# Designing a minibinder against a universal stress protein

The target is a universal stress protein from Actinomycetes.

Target sequence: MTVAVAHHASGASAYVMEAAVDEAARRDTTLVVINVVTTKDLDTEEALRSGIGGLVEQAAAARGVDGVGWEVVIATSEDATIDDTATAILDAAEAAGAQMLVIGARRRSRVGKAFLGSVTQELLLDSSVPVLVVKDPVSA

Starting binder sequence: SRSEELIDLIDKFFERLDDASPSELVKEMERFAEELKEKGFEEYEEPENGDDYVRLKINGPDLRIYIIFYN

The predicted pose of the binder on its target:
């Protein structure tokens, strides 16, 4: 059993990772960082893992949490469509034995549009496990 | 669907939180709780309040959603 967190290629919110680390610690389990990619491009798996490790350690320090084990899993979204991206995340979470999926909520636009992004909404609709939605503080 | 209704309520709540002043946070949480009740989304537990966050648990008919937001 694990806690999975979806990590977007465009960068993860520090608050999403903090919440994920807390949930893994509460449950005394491993944190699985699902890194979504649409291309196999510039980063080696080693560089990606090192960067994610830094984010996890930073979040653990911010929460005062020690000793959370973590792993990285690559989820490939072949077409970068909303459905394909959400499916890749959910399949990786299931394969990792996740008991919970942690995802971020980031304001898309105030102009007459939903606060939650389309991938986020699709994950909420389609997840077979509990989902923790993390809202960041107000953006500056 | 029921899941879509819950997602819409969460979306609107997050939007209101983003616009709310600190003095309005309690009111916005009460409004959200009333909206959930009106739509039949029961079994949320008492909010967990930390120094800089609030964590909510919401049980829907087909899914379980936790919400955390930071101040």
């Amino acid at each position: 059993m694990t806690v999975a967190v979806a990590h977007h290629a465009s960068g993860a919110s520090a608050y999403v990772m903090e919440a994920a680390v807390d949930e893994a610690a509460r449950r005394d389990t491993t944190l699985v960082v699902i890194n979504v990619v649409t291309t196999k491009d510039l980063d080696t798996e080693e560089a990606l893992r090192s960067g994610i490790g830094g984010l996890v350690e930073q979040a653990a320090a911010a929460r005062g949490v020690d000793g959370v084990g973590w792993e990285v899993v690559i989820a490939t979204s072949e077409d970068a469509t909303i459905d394909d991206t959400a499916t890749a995340i959910l399949d990786a979470a299931e394969a990792a034995g996740a008991q919970m999926l942690v995802i971020g909520a980031r304001r898309r636009s105030r102009v007459g549009k939903a606060f939650l992004g389309s991938v986020t909404q699709e994950l909420l609709l389609d997840s077979s496990v509990p989902v923790l939605v993390v809202k960041d503080p107000v953006s500056a | 669907s029921r899941s879509e209704e819950l997602i819409d309520l969460i979306d609107k709540f997050f939007e209101r939180l983003d616009d709310a002043s600190p003095s309005e946070l309690v009111k916005e949480m009460e409004r959200f709780a009333e909206e959930l009740k009106e739509k039949g989304f029961e079994e949320y537990e008492e909010p967990e309040n930390g120094d800089d966050y609030v964590r909510l648990k919401i049980n829907g008919p087909d899914l379980r959603i936790y919400i955390i937001f930071y101040n």

All structures and outcomes here are model predictions rather than measurements, and experiments might show different effects on binding.

## The first helix and its neighboring strands

The first mutant has tyrosine in place of Phe14 and histidine in place of Tyr66. Phe14, on the binder's first helix, packs against target Ala105, Phe115, Leu116, Val133 and Lys135. Tyr66, on its second strand, rests on target Met100, Pro130 and Leu132. The pair comes out behind in the prediction. Tyr14 adds a hydrogen bond to the target's Val133 backbone, but His66 loses Pro130, and binder Leu17 and Asp18 let go of Lys135. Either mutation could be responsible.

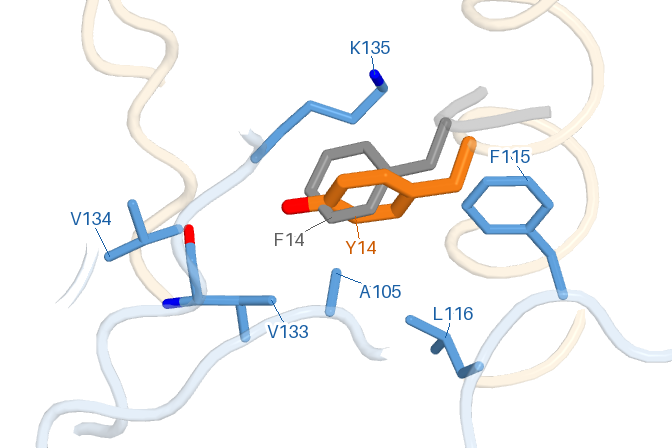
Tyrosine in place of Phe14 near target Phe115, Leu116 and Val133, with the old side chain gray, the new one orange and target residues blue. Throughout, dashed lines are the polar contacts of just the one model drawn; the discussion ignores those that don't recur across predictions.

Next comes glutamine in place of Ser3, a helix residue that only grazes target Leu125. Computed binding goes up, and this mutant becomes the template for further mutations. Gln3 packs against Leu125 and hydrogen-bonds to the backbone of Leu124, probably because it has the reach that serine lacks. Binder Leu63 also gains contact with target Ser127, Val129 and Val131.

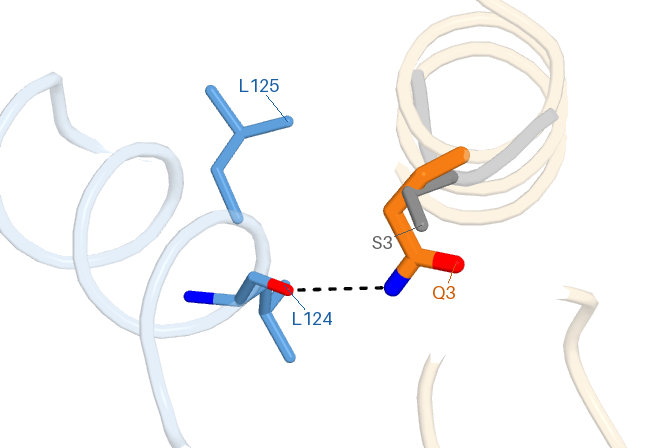
Glutamine in place of Ser3, beside target Leu124 and Leu125.

Alanine in place of Glu15 is paired with glutamate in place of Asp52. Glu15 brushes target Phe115 from the helix, while Asp52, in a loop, forms a salt bridge with target Arg63 and lies near the like-charged target Glu18. The mutant ranks far worse in the prediction. Both sites keep their contacts with Phe115 and Arg63, so they explain little. Elsewhere, Gln3 loses its hydrogen bond and binder Asp18 its salt bridge to target Lys135.

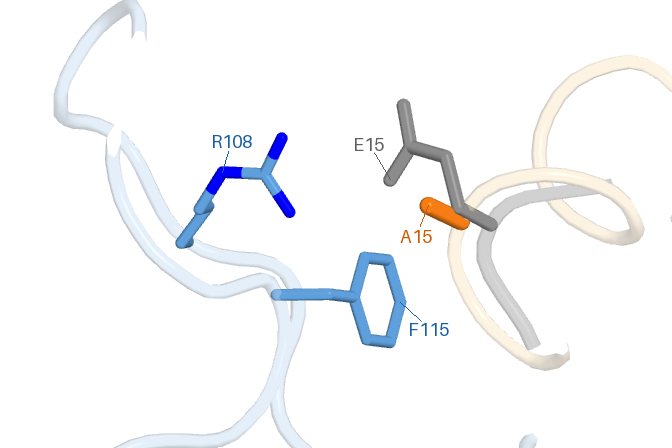
Alanine in place of Glu15, with target Arg108 and Phe115.

Another mutant puts valine in place of Phe14, the ring amid the target's nonpolar side chains, and glutamine in place of Leu17, which leans on target Lys135. Computed binding drops sharply. Val14 reaches only Phe115 and Lys135, and Gln17 hardly meets Lys135. Lost nonpolar packing is the likely cost, although the two mutations share the blame.

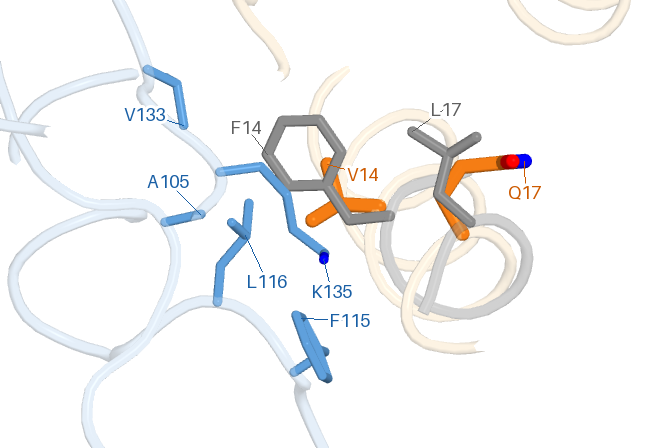
Valine in place of Phe14 and glutamine in place of Leu17, near target Phe115, Val133 and Lys135.

Glutamine in place of Asp11 comes with isoleucine in place of Tyr53. From the helix, Asp11 nestles against target Ala114, Phe115 and Leu116, hydrogen-bonding to the backbone of the latter two. Tyr53, on the first strand, contacts target Arg63. By the model, this mutant is far less likely to bind, and it has no reliable placement on the target. A short carboxylate may suit that loop's backbone NH groups especially well, but its role is not isolated here.

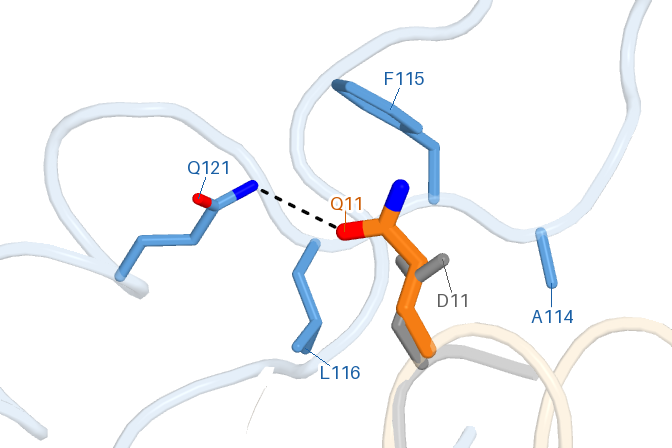
Glutamine in place of Asp11, beside target Ala114, Phe115 and Leu116.

Arginine in place of Phe14 changes only the side chain lying among target Ala105, Phe115, Leu116 and Val133. It is predicted to be strongly deleterious. The model cannot settle on a bound arrangement, plausibly because a positive charge suits neither these nonpolar neighbors nor the adjacent target Lys135.

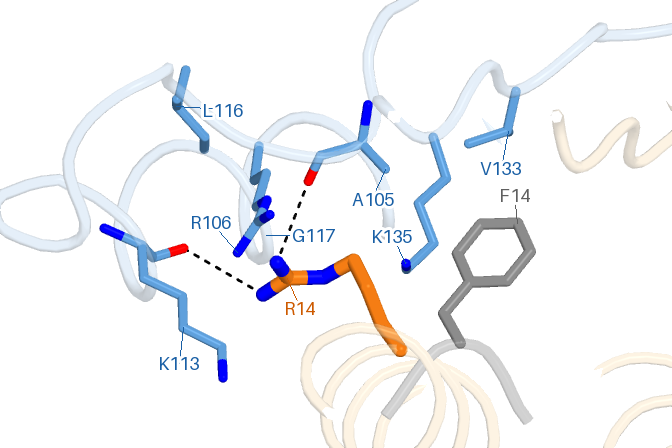
Arginine in place of Phe14, with target Ala105, Leu116, Val133 and Lys135.

## The strands and the helix alongside

On the second strand, threonine in place of Ile65 joins asparagine in place of Ile67. Ile65 packs against target Leu124, and Ile67 skims Leu132 and Val133. The mutant falls far behind in the prediction. The binder sits differently: Thr65 has no stable partner, and Asn67 takes over the backbone pairing with target Val131 and touches Pro130. Nonpolar side chains here may help hold the strand in register.

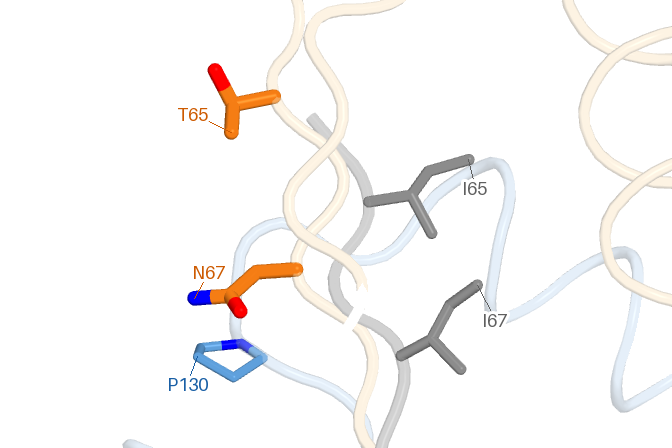
Threonine in place of Ile65 and asparagine in place of Ile67 near target Pro130, with the old binder overlaid on the new pose.

Serine in place of Asp52 is combined with asparagine in place of Arg55. Asp52 pairs with target Arg63, and Arg55, on the first strand, with target Glu23, despite the target's Arg26 and Arg27 nearby. Computed binding goes down steeply. Ser52 still hydrogen-bonds to Arg63, but Asn55 makes no lasting contact, and binder Glu48 loses its salt bridge to Arg26. Dismantling these charge pairs probably matters.

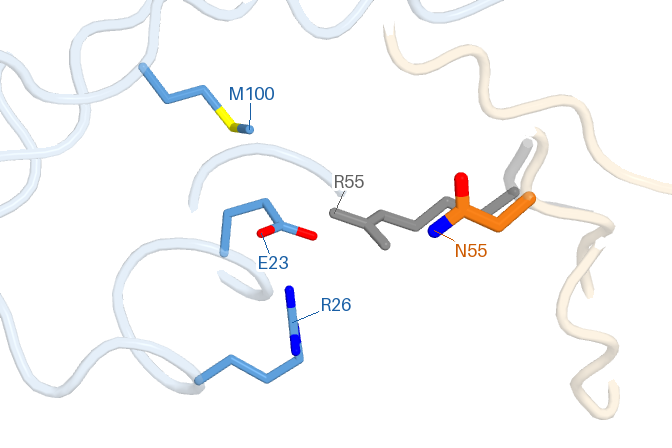
Asparagine in place of Arg55, with target Glu23, Arg26 and Met100.

Valine in place of Ile7 trims a helix side chain that lies against target Gln121, Leu124 and Leu125. The model ranks it worse. Val7 keeps the same partners, but with one carbon fewer it probably fills the space less snugly.

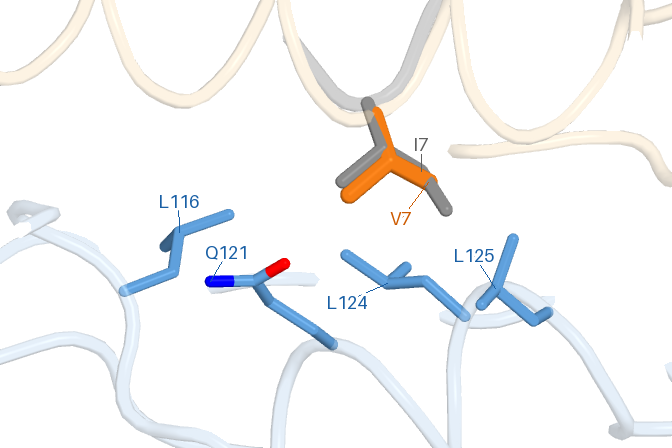
Valine in place of Ile7, against target Gln121, Leu124 and Leu125.

Tyrosine in place of Phe69 adds a hydroxyl to a second-strand ring that rests on target Lys135. Predicted binding falls a long way. Tyr69 still contacts Lys135, so the local picture offers no explanation. Farther off, Gln3 loses its hydrogen bond and binder Leu63 leaves target Ser127 and Val129, suggesting a small shift of the binder.

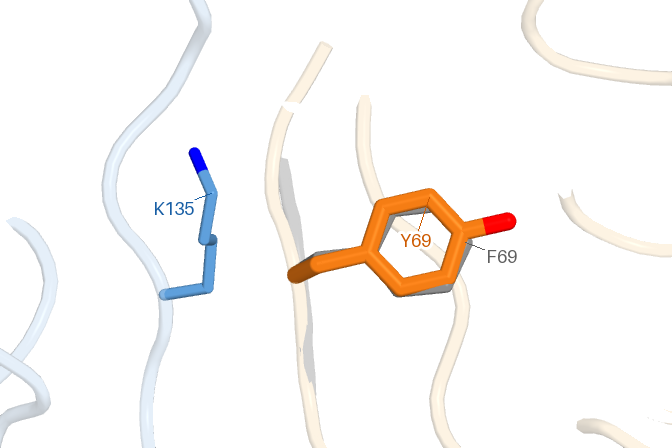
Tyrosine in place of Phe69, beside target Lys135.

## Around the target's Phe115 and Lys135

This mutant carries tyrosine in place of Asp18 and asparagine in place of Tyr70. The helix residue Asp18 touches target Phe115 and forms salt bridges with Arg107 and Lys135. Tyr70, ending the second strand, lies on target Tyr15, Val134 and Pro137. Together the mutations are predicted to be highly deleterious. Tyr18 packs on Arg107 and Phe115 and hydrogen-bonds to the Arg107 backbone, but cannot form salt bridges. Asn70 bonds to the Lys135 backbone and keeps Pro137, yet loses Tyr15 and Val134. Both the missing charge and the missing ring may count.

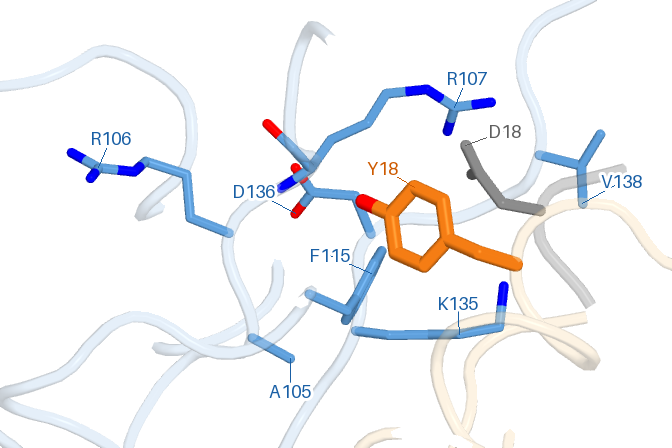
Tyrosine in place of Asp18, with target Arg107, Phe115 and Lys135.

Methionine in place of Asp11, the residue bonded to the target's Phe115 and Leu116 backbone, accompanies glutamate in place of Asp52, the partner of target Arg63. The result ranks far worse by the model. Glu52 keeps its salt bridge, but Met11 touches only Leu116, with no hydrogen bonds, and binder Phe14 and Asp18 lose Phe115. Asp11 may hold this loop in place, though the change at position 52 could also contribute.

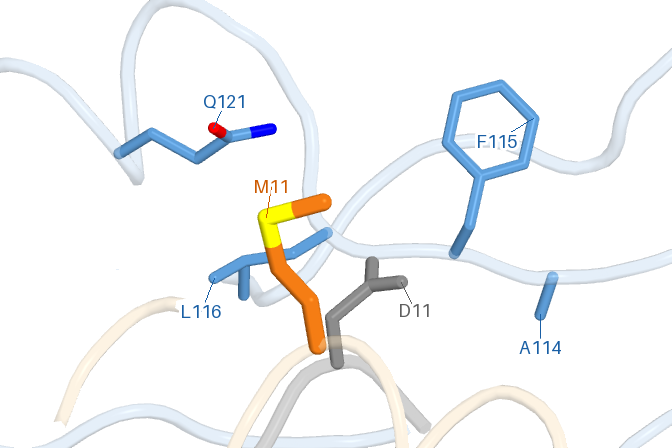
Methionine in place of Asp11, beside target Ala114, Phe115 and Leu116.

Tyrosine in place of Phe14 now appears alone, in the nonpolar site around target Leu116 and Val133. It comes out far behind in the prediction. The ring keeps its neighbors and again hydrogen-bonds to the Val133 backbone, while contacts made by Gln3, Asp18 and Leu63 of the binder slip. A new hydrogen bond is not automatically a gain: this site seems to want a large, wholly nonpolar side chain, which would also fit the valine and arginine results.

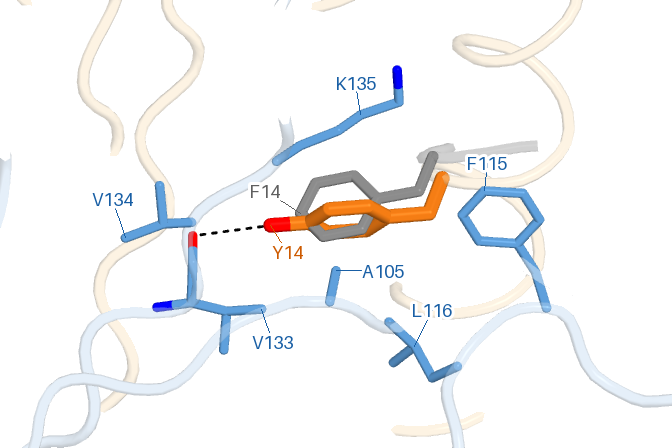
Tyrosine in place of Phe14, among target Ala105, Phe115, Leu116 and Val133.

## Around the target's Leu125 and Pro130

Asparagine in place of Glu4 is tested with valine in place of Tyr66. Glu4, on the helix, just reaches target Leu125, whereas Tyr66 covers target Met100, Pro130 and Leu132. Binding is much less likely, by the model. Asn4 has no consistent contact, and Val66 keeps the backbone pairing but packs only on Leu132. As with histidine, a smaller side chain at position 66 covers less of this patch, a plausible part of the cost.

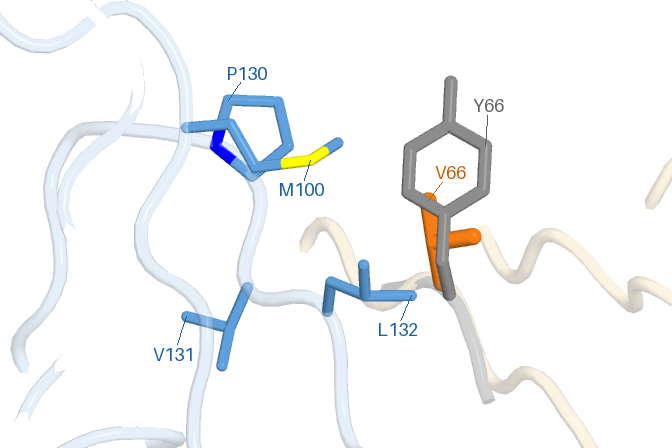
Valine in place of Tyr66, with target Met100, Pro130 and Leu132.

Isoleucine in place of Glu4, at the edge of target Leu125, comes with lysine in place of Arg64, a second-strand residue that rests on target Pro130 and pairs with the Val131 backbone. The combination is predicted to be beneficial and becomes the template. Ile4 still only grazes Leu125, and Lys64 does what arginine did. The contacts reveal neither the reason nor which mutation helps.

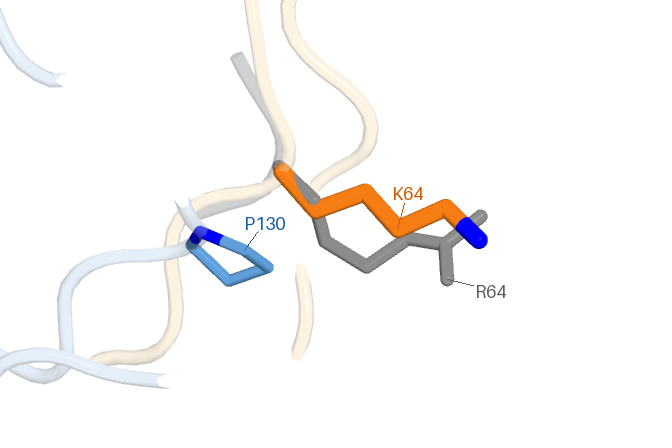
Lysine in place of Arg64, beside target Pro130.

## The contacts with the target's arginines and Lys135

Leucine in place of Tyr53 is paired with asparagine in place of Phe69. In this template, Tyr53 lightly touches target Arg26 and Arg63, and Phe69 lies on target Lys135. Computed binding declines heavily. Asn69 retains Lys135, but Leu53 has no steady partner, and the salt bridges from binder Glu48 and Asp52 disappear. Either ring may help position the strands that support these charge pairs.

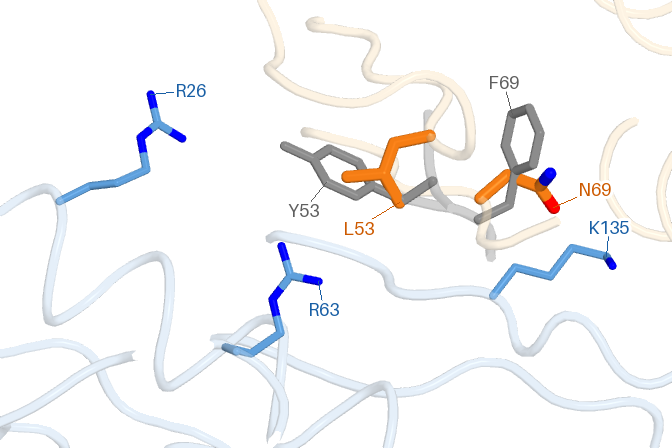
Asparagine in place of Phe69 and leucine in place of Tyr53, with target Arg26, Arg63 and Lys135.

Leucine in place of Arg55, which bridges to target Glu23 and packs on Arg26, joins tyrosine in place of Phe69, the ring on target Lys135. The prediction puts this mutant far behind. Leu55 merely brushes target Leu132, Tyr69 adds Pro137, and Gln3 loses its hold on the target. Losing the salt bridge may hurt, but Tyr69 was already costly by itself.

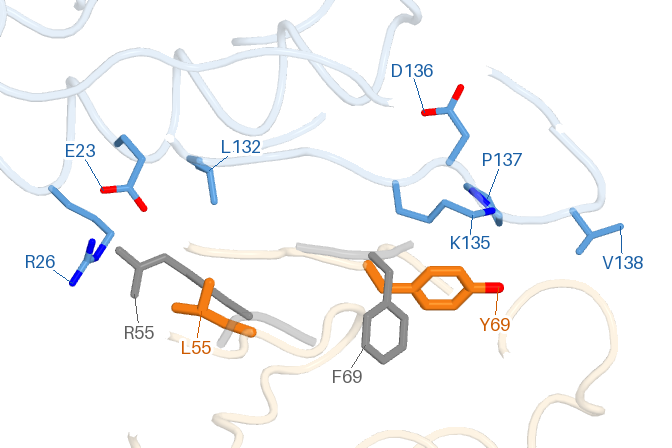
Tyrosine in place of Phe69 and leucine in place of Arg55, with target Glu23, Arg26, Lys135 and Pro137.

Tyrosine in place of Leu17, another neighbor of target Lys135, comes with asparagine in place of Asp52, the counter-charge to target Arg63. Predicted binding goes down. Tyr17 finds no lasting contact, and Asn52 only skims target Tyr15 and Arg63. The lost packing, the lost salt bridge or both may be responsible.

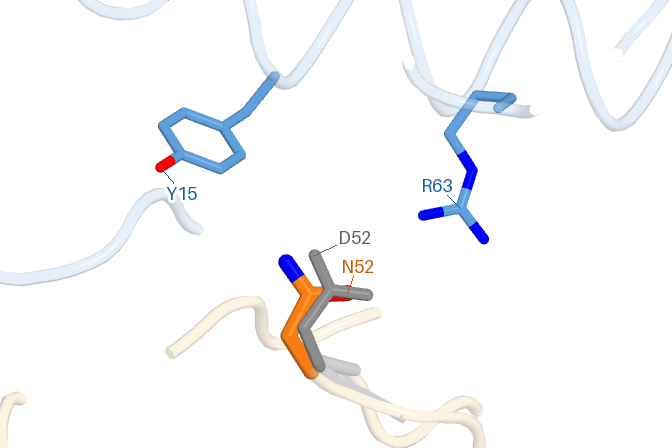
Asparagine in place of Asp52, near target Tyr15 and Arg63.

## The loop leading into the second strand

Here the binder has lysine in place of Leu63 and isoleucine in place of Lys64. Leu63, in the loop, packs against target Ser127, Val129, Pro130 and Val131, while Lys64 rests on Pro130 and pairs with the Val131 backbone. The mutant comes out ahead in the prediction and becomes the template. Lys63 hydrogen-bonds to the backbone of target Leu124, Leu125 and Ser127, where a helix ends and its free carbonyls should welcome a positive charge. Ile64 preserves the earlier contacts and, being branched, may favor the strand. Neither mutation is tested alone.

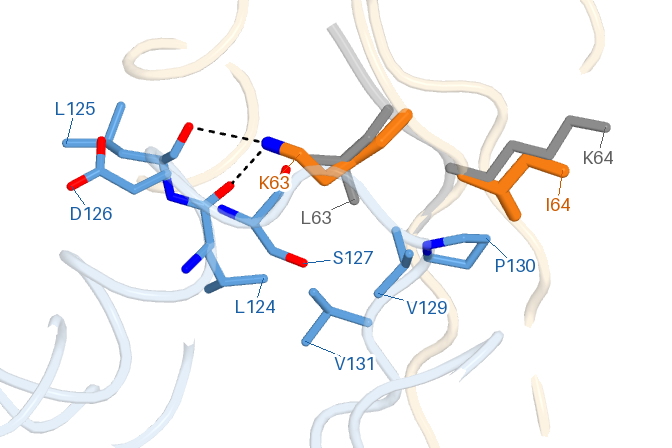
Lysine in place of Leu63 and isoleucine in place of Lys64, with target Leu124, Leu125, Ser127 and Pro130.

## What the target wants from a binder

The best design carries Gln3, Ile4, Lys63 and Ile64. It ranks far better than the starting binder in the prediction, with a confidently modelled interface.

Final binder sequence: SRQIELIDLIDKFFERLDDASPSELVKEMERFAEELKEKGFEEYEEPENGDDYVRLKINGPDKIIYIIFYN

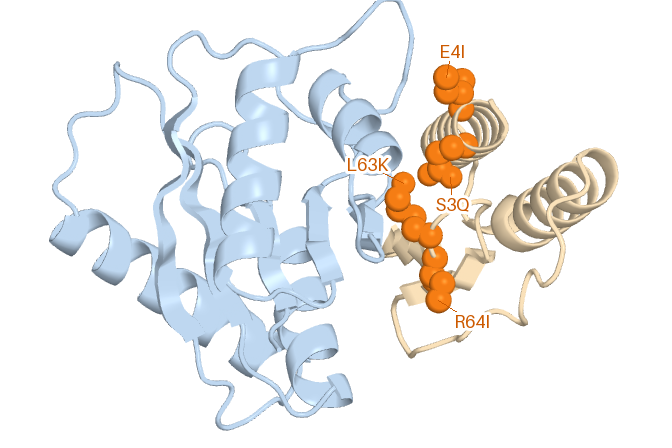
The final complex, with the target pale blue, the binder pale orange and side chains that differ from the start as orange spheres.

The predictions favor a strand that pairs with the backbone of target Val131, Val133 and Lys135, using binder positions 64, 66, 68 and 70. Large nonpolar or aromatic side chains appear to suit it: Ile65 on target Leu124, Tyr66 on Met100 and Leu132, Ile68 on Leu132 and Val134, Phe69 on Lys135, and Tyr70 on Tyr15 and Pro137.

On the helix, the clearest preferences come from single mutations: phenylalanine at position 14, isoleucine over valine at 7, and glutamine over serine at 3. Evidence from paired mutations also supports keeping Asp11 against the target's Phe115–Leu116 backbone, Leu17 and Asp18 against Lys135, and the charges of Asp52 and Arg55 opposite target Arg63 and Glu23. Lysine at binder position 63, alongside Ile64, appears to suit the helix end near target Leu125.

The predictions disfavor a hydroxyl on the ring at position 14 or 69, and a positive charge at 14. They also argue against shrinking the nonpolar anchors, making positions 65 and 67 polar together, or giving up established salt bridges.